An antibody Fv against a BON domain-containing protein

A lone aspartate sits among the arginines of one helix in the target, a BON domain-containing protein from unclassified Elusimicrobiota. That helix, the following loop and the strand beyond it formed the site for an antibody Fv. All structures and binding outcomes here came from computation, and none was measured.

The target sequence: MFKTRRILSALLLAGLALTAACTRNVQDEDLSDPAVKARIEAQLRGLPDLDMRYVSVDVNSGTATISGIVSTREQQRTIDRVARRTRGVEQVLNNLLIQE

The starting Fv: VH: QVQLVQSGAEVKKPGSSVKVSCKASGYTFSLFYLHWVRQAPGQGLEWIGYIFALNDMDEYNQNFKDKATITADESTNTAYMELSSLRSEDTAFYFCARQRRELDYWGQGTTVTVSS VL: DIQLTQSPSSLSASVGDRVTMSCKSSQSDSDDDNINSSFAWYQQKPGKAPKLLIYWASRLQSGVPSRFSGSGSGTDFTLTISSLQPEDIATYYCHQDDDESTFGGGTKLEIK

Computed backbone of the complex, before any changes:
């Protein structure tokens, strides 16, 4: 939980709002397979009209395998872009089939 | 050990088409995205599109949707890019590149010259 | 789509100098992690294909000399060469793939 009540020892009030987001992002992020998988899945749940019951995400050593069924080529591409842009993903294997 | 070898230089007339090849070796071709990038003389780099041979997924720069067609042949580990309705501004170096995280291996480039 | 603006367009420096060049994105995703995860620097020597130097904004590609480093986040990114060498004559391009893949216009580096 990154909104903890941890108290920063030194406060430079000018510009703190700009540095708060950067400070959160410069922490060592968890790049383990379960964490990367969870990141991908969280982003996919935000996509309109995607039924996650038919999409499976598996991550192994930075390789994300996306399997299942989608309705359109554009959904296939969008899921691919989401996975490729997720931090910790080195390669995407897109095994999505398009429902016809 | 990864290697991308492109076909040789082409000289074409306006209105014709050209097909450039990119033969891959040293990795499992169908499991990696292969991109095409162009560079006009004295200019910067411009992304054209990619092919993912495993499922024939492709995506194109909007400026190239009516210009370029990218295909792949898994039996020969070769990607192709066909440029149609060539114009003088299509004169450029054309590169293929493999993606792992980023474009980590590039072909040597193919010069396409369009002149009347 | 995201436009990348590099500055300066050309740069001249002496061997041994510390060199910096800038790349600015036209927009930042509301989550800075996305563009940082797709942000890279490439080196292109005359007559050659580009070569990947930096990926994920700050990670050094295998085989690239440690004098190269990348930094930045959000919309402002910097490539630094800590001590310029003669073989560093090249044009440097920034790149992102957070939205449709785009390259910056390049910074041409020459040695005095």
């Amino acid at each position: 939980m990154f909104k903890t009540r941890r108290i920063l020892s030194a406060l430079l009030l000018a510009g703190l709002a700009l540095t708060a987001a950067c400070t959160r992002n410069v922490q060592d992020e968890d790049l383990s397979d379960p964490a990367v998988k969870a990141r991908i899945e969280a982003q996919l749940r935000g996509l309109p009209d995607l039924d996650m019951r038919y999409v499976s995400v598996d991550v192994n050593s930075g390789t994300a395998t996306i399997s299942g069924i989608v309705s359109t080529r554009e959904q296939q591409r969008t899921i691919d872009r989401v996975a490729r842009r997720t931090r910790g993903v080195e390669q995407v294997l897109n095994n999505l089939l398009i429902q016809e | 050990q990864v290697q991308l070898v492109q076909s040789g230089a082409e000289v074409k007339k306006p209105g014709s088409s050209v097909k450039v090849s990119c033969k891959a070796s040293g990795y499992t071709f169908s499991l990696f995205y292969l991109h095409w990038v162009r560079q006009a003389p004295g200019q910067g780099l411009e992304w054209i599109g990619y092919i993912f041979a495993l499922n024939d997924m492709d995506e194109y720069n909007q400026n190239f949707k009516d210009k370029a067609t990218i295909t792949a042949d898994e039996s020969t580990n070769t990607a192709y890019m066909e440029l149609s309705s060539l114009r003088s501004e299509d004169t450029a170096f054309y590169f293929c590149a493999r993606q792992r995280r980023e474009l980590d291996y590039w072909g040597q480039g193919t010069t396409v010259t369009v002149s009347s | 789509d995201i436009q990348l603006t590099q500055s300066p367009s050309s740069l001249s420096a002496s061997v041994g100098d510390r060199v910096t060049m800038s790349c600015k994105s036209s927009q930042s995703d509301s989550d800075d992690d996305n563009i940082n995860s797709s942000f890279a620097w490439y080196q292109q020597k005359p007559g050659k294909a580009p070569k990947l130097l930096i990926y994920w904004a700050s990670r050094l590609q295998s085989g690239v000399p440690s004098r190269f480093s990348g930094s930045g986040s959000g919309t402002d990114f910097t490539l630094t060469i800590s001590s310029l060498q003669p073989e560093d004559i090249a044009t440097y391009y920034c790149h992102q793939d957070d939205d449709e893949s785009t390259f910056g216009g390049g910074t041409k580096l020459e040695i005095k």

Numbering is sequential along each chain, and residues without a VH or VL label belong to the target. At the start, VH covered the helix around the aspartate, D80, and reached across E90 to the strand from Q91 to N94. VL met the end of the helix at R84 and R85 and the loop at R87 and G88.

The first design carried VL D98->Y in CDR-L3, where the aspartate lay against R85, with a salt bridge and a backbone hydrogen bond to it. The design ranked better, and the substitution was kept. Tyrosine gave up the salt bridge but retained the packing and the backbone bond. An arginine offers a flat guanidinium and an aliphatic stem as well as a charge, and a ring probably suited those surfaces better.

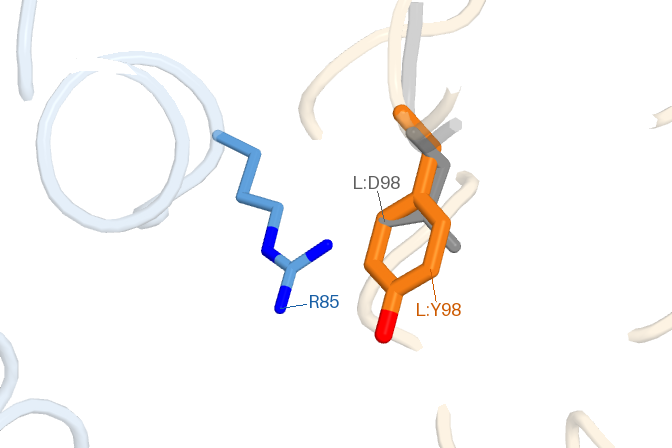
VL D98->Y beside R85, with the old side chain in gray, the new one in orange and the target in blue. Here and below, any dashes link polar atoms that lie close in one sampled model; a bond that most other predictions lack is treated as absent in the text.

Next came VL S38->T/D97->H. The CDR-L1 serine only grazed R84 and R85, while the CDR-L3 aspartate formed a salt bridge with R84. The modelled interface improved, and both were carried forward. VL T38 now packed on R85, VL H97 made only slight contact with R84, and VH E59 settled against R77. Threonine's extra methyl may have helped, but neither substitution was tried alone.

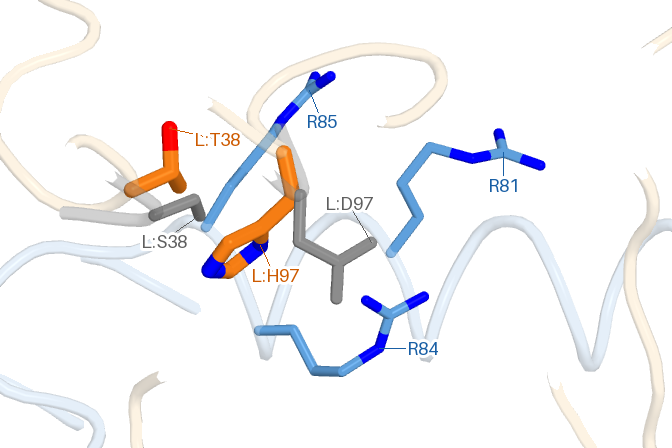
VL S38->T/D97->H with R81, R84 and R85.

VL N34->D changed a CDR-L1 residue that had no steady hold on the target. It ranked about level with the best design so far and was not kept. The aspartate did form a salt bridge with R87, and VH Y50 gained packing and a hydrogen bond with R84. An exposed ion pair may return little more than the cost of shedding its water.

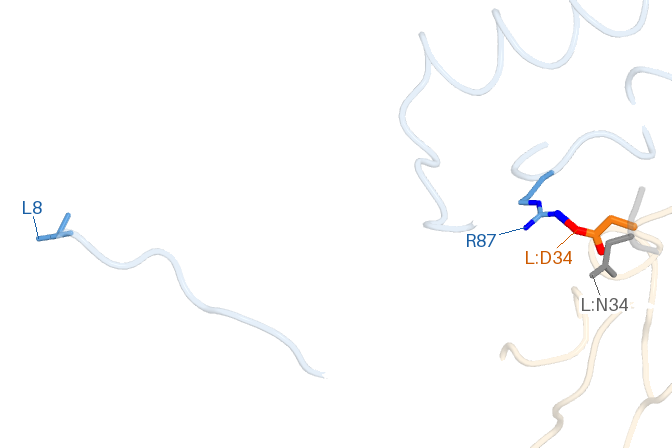
VL N34->D with L8 and R87.

In the same loop, VL N36->K replaced another asparagine without a lasting contact. The ranking hardly moved, and the asparagine stayed. The lysine merely brushed R87, probably too lightly for the like charges to matter.

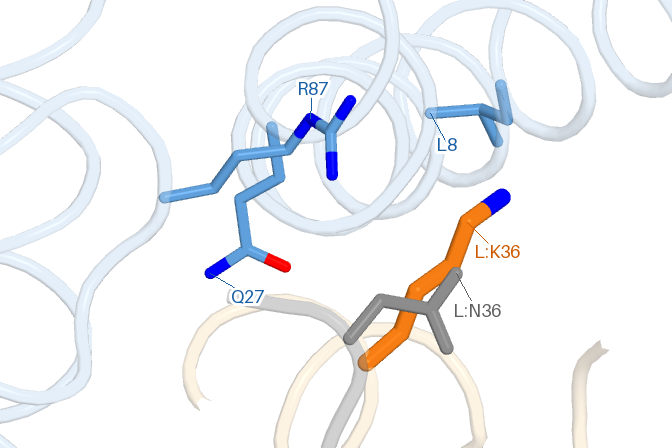
VL N36->K with L8, Q27 and R87.

VL D32->S/Y98->D changed a CDR-L1 aspartate that lacked stable contacts and removed the tyrosine that packed on R85 and bonded to it through the backbone. This design was expected to be a weaker binder and was dropped. VL S32 found no partner, while VL D98 regained the salt bridge but lost the packing and backbone bond. Given the first design, the missing tyrosine was the likelier cause, though the serine could have contributed.

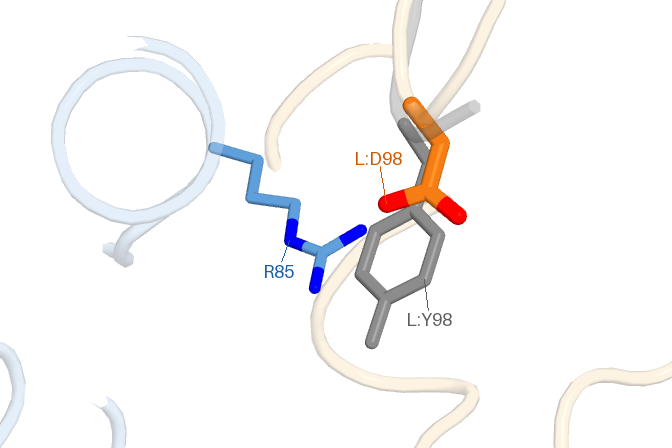
VL Y98->D beside R85.

VL N34->F put a ring in place of the unengaged CDR-L1 asparagine. The modelled interface was no better or worse, so it was set aside. Phenylalanine made no steady contact either, and presumably had nothing suitable to lie against.

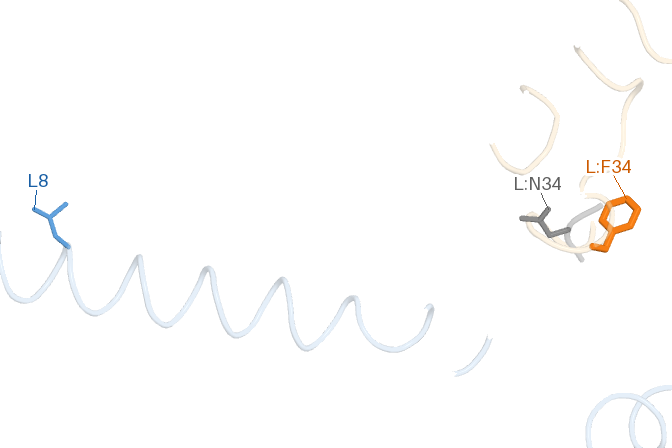
VL N34->F with L8.

The following design combined VH Y33->W with VL Y98->D. The CDR-H1 tyrosine hydrogen-bonded to D80 and packed on D80 and R84, and the VL tyrosine held R85 as before. The pair ranked far worse and was discarded. Tryptophan kept the packing without the hydrogen bond, and VL D98 was left with only its salt bridge. VH E59 lost its packing on R77 and its salt bridge to R84, although VH R100 gained packing on E90 and VL N34 on R85. The larger ring may have fitted poorly against the helix, but its effect could not be separated from the loss of VL Y98.

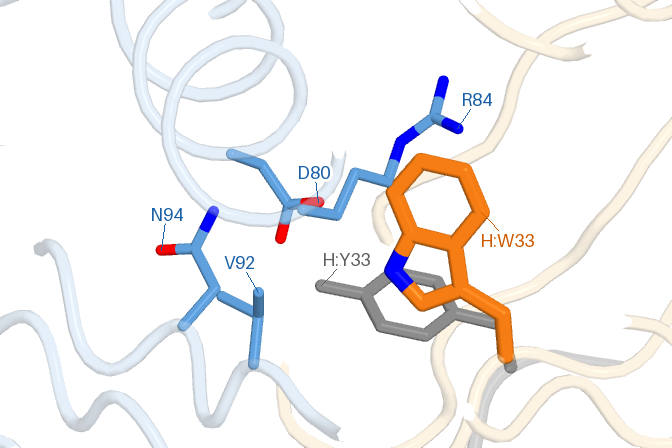
VH Y33->W with D80, R84, V92 and N94.

VH L54->K altered a CDR-H2 leucine in glancing contact with N94 and N95. The result was expected to be a stronger binder and became the best design so far. The lysine itself only skimmed N95, but the pose shifted, and VH Y50 packed on R84 and hydrogen-bonded to it. A polar residue may suit this polar edge better. The contacts did not settle the reason, since the same VH Y50 interactions had appeared earlier without a gain.

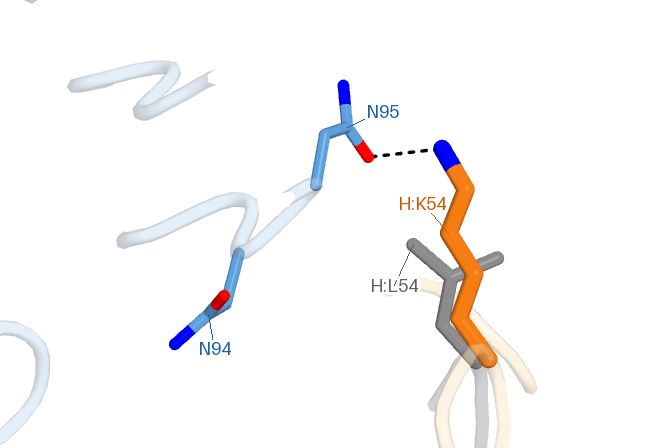
VH L54->K with N94 and N95.

VH L31->I/N55->Q touched both CDR-H1 and CDR-H2. The leucine packed on L93 and made a backbone hydrogen bond to Q91; the asparagine bonded to the backbone of N94 and, through its own backbone, to R73. The ranking was essentially unchanged, and neither was retained. Isoleucine reproduced the leucine's contacts, while glutamine kept the old bonds, added others to Q76 and the L96 backbone, and packed on N94. Ordering a longer, flexible side chain may have offset those additions.

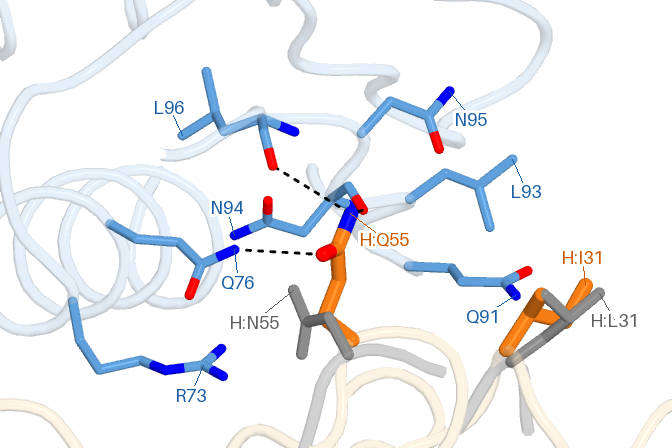
VH L31->I/N55->Q with R73, Q76, Q91, L93, N94, N95 and L96.

VH Y33->R replaced the tyrosine that hydrogen-bonded to D80 and by now packed on D80, R84 and V92. The modelled interface improved, and the arginine was adopted. It formed a salt bridge with D80, bonded to the V92 backbone, and packed on V92 and R84 despite the like charge of R84. A long, flexible side chain probably fitted between helix and strand better than a ring.

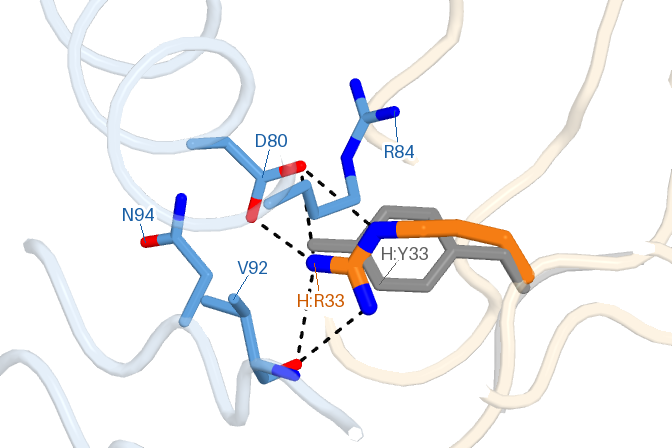
VH Y33->R with D80, R84, V92 and N94.

VH R33->K then exchanged that arginine, with its links to D80, R84 and V92, for the other basic residue. The modelled interface deteriorated, so arginine remained. Lysine kept the D80 salt bridge and stayed near the charge of R84, but lost the packing and the bond to V92. VH Y50 also lost its hydrogen bond to R84, while VL H97 gained contacts with R84 and VH F52 with L93. Charge without close packing seemed insufficient here.

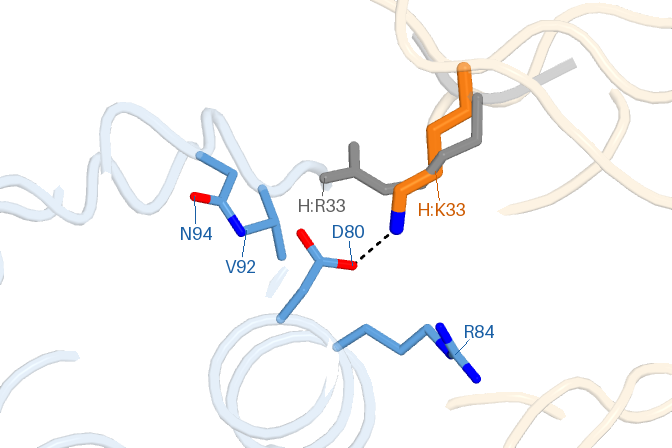
VH R33->K with D80, R84, V92 and N94.

VH L31->R changed the leucine that rested on L93 and bonded to Q91 through its backbone. Predicted binding stayed about the same, and leucine was kept. Arginine preserved both contacts, its stem presumably standing in for the leucine.

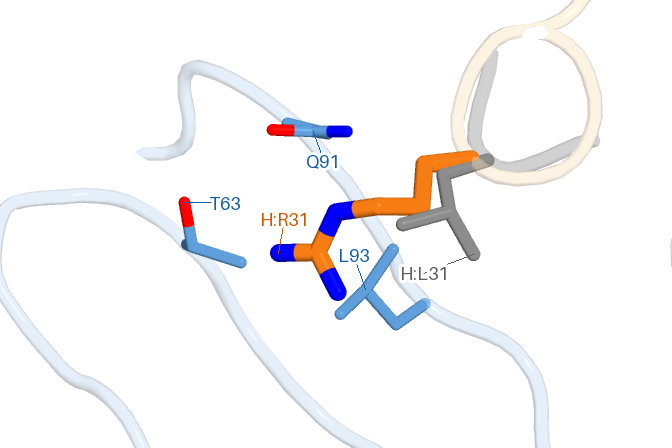
VH L31->R with T63, Q91 and L93.

VH R33->L removed the side chain that paired with D80, packed on R84 and V92, and bonded to the V92 backbone. It ranked about the same as the best design so far, which therefore stood. Leucine retained only the packing on R84. VH Y50 lost its hydrogen bond and VH E59 its salt bridge to R84, and VH M57 traded N94 for R73. The D80 salt bridge thus looked dispensable, perhaps because leucine also avoided repulsion from R84. Arginine and leucine shared something that the other variants lacked: packing on R84 without an aromatic ring.

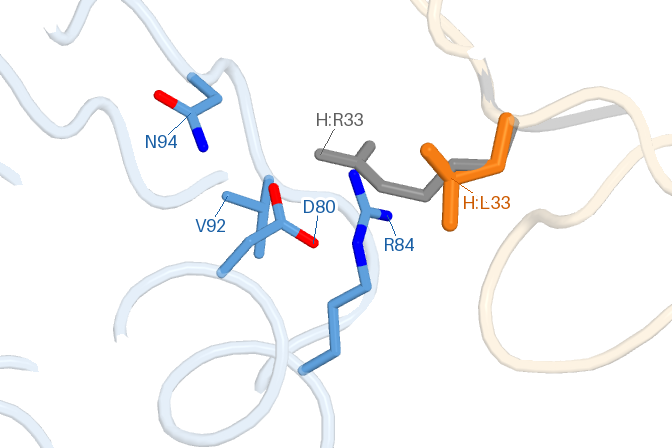
VH R33->L with D80, R84, V92 and N94.

VH D56->Y was paired with VL N34->S. The CDR-H2 aspartate made marginal contact with R73, as did the asparagine with R85. No clear change in rank followed, and both were left behind. The replacements touched the same arginines just as lightly, suggesting that both positions lay at the fringe of the interface.

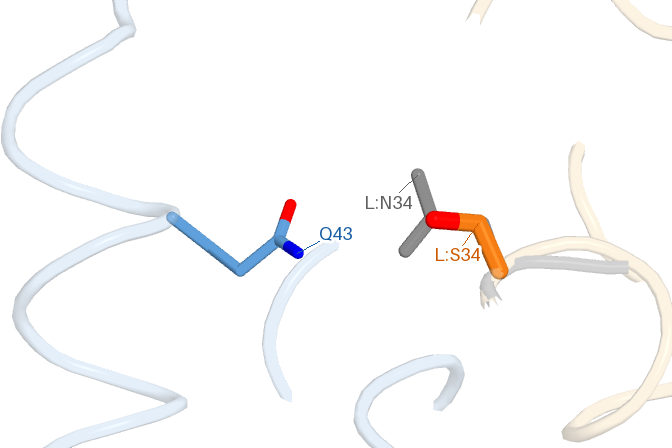
VL N34->S with Q43.

VH L31->E put an acid in place of the leucine contacting Q91 and L93. The modelled interface held level, and leucine again stayed. Glutamate still packed on L93 but lost the backbone bond to Q91, which apparently counted for little.

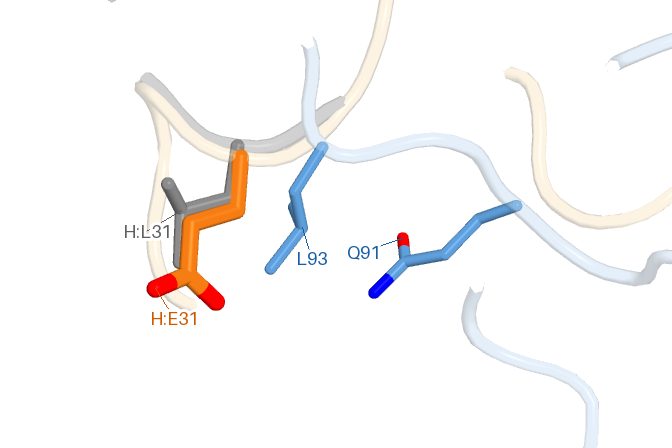
VH L31->E with Q91 and L93.

The best design overall carried VH Y33->R/L54->K and VL S38->T/D97->H/D98->Y. It ranked far better than the start, and its interface was predicted with confidence. In this model, VH K54 hydrogen-bonded to N95.

Its sequence: VH: QVQLVQSGAEVKKPGSSVKVSCKASGYTFSLFRLHWVRQAPGQGLEWIGYIFAKNDMDEYNQNFKDKATITADESTNTAYMELSSLRSEDTAFYFCARQRRELDYWGQGTTVTVSS VL: DIQLTQSPSSLSASVGDRVTMSCKSSQSDSDDDNINSTFAWYQQKPGKAPKLLIYWASRLQSGVPSRFSGSGSGTDFTLTISSLQPEDIATYYCHQHYDESTFGGGTKLEIK

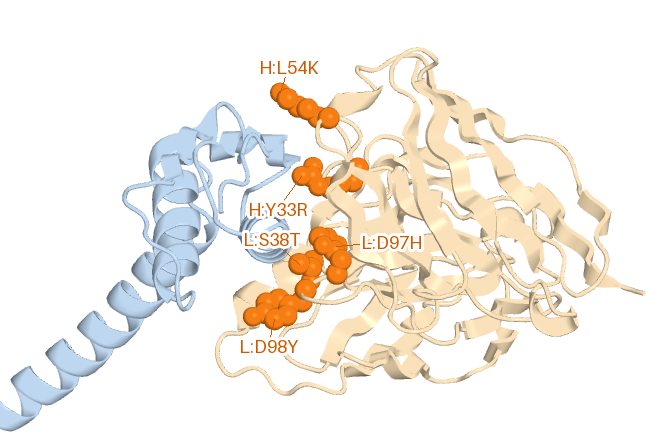
The whole final complex, with the target in pale blue, the binder in pale orange and the side chains that differ from the start as orange spheres.

The predictions favored packing against this target's arginines over simply opposing their charge. They preferred tyrosine at VL 98 against R85, threonine at VL 38 together with histidine at VL 97, and lysine at VH 54 near N95. VH 33 did best with a non-aromatic side chain that packed on R84, either arginine, which also reached D80 and V92, or leucine.

Around these positions, VH D58 and E59 paired with R77, R81 and R84, VH R100 and R101 with E90, and VH M57 lay against the helix, though none of them was varied. VH 31 accepted every residue tried, each packing on L93, and changes at VL 34 and VL 36 brought no gain. The models argued against aspartate at VL 98, lysine at VH 33 and, less certainly, tryptophan at VH 33.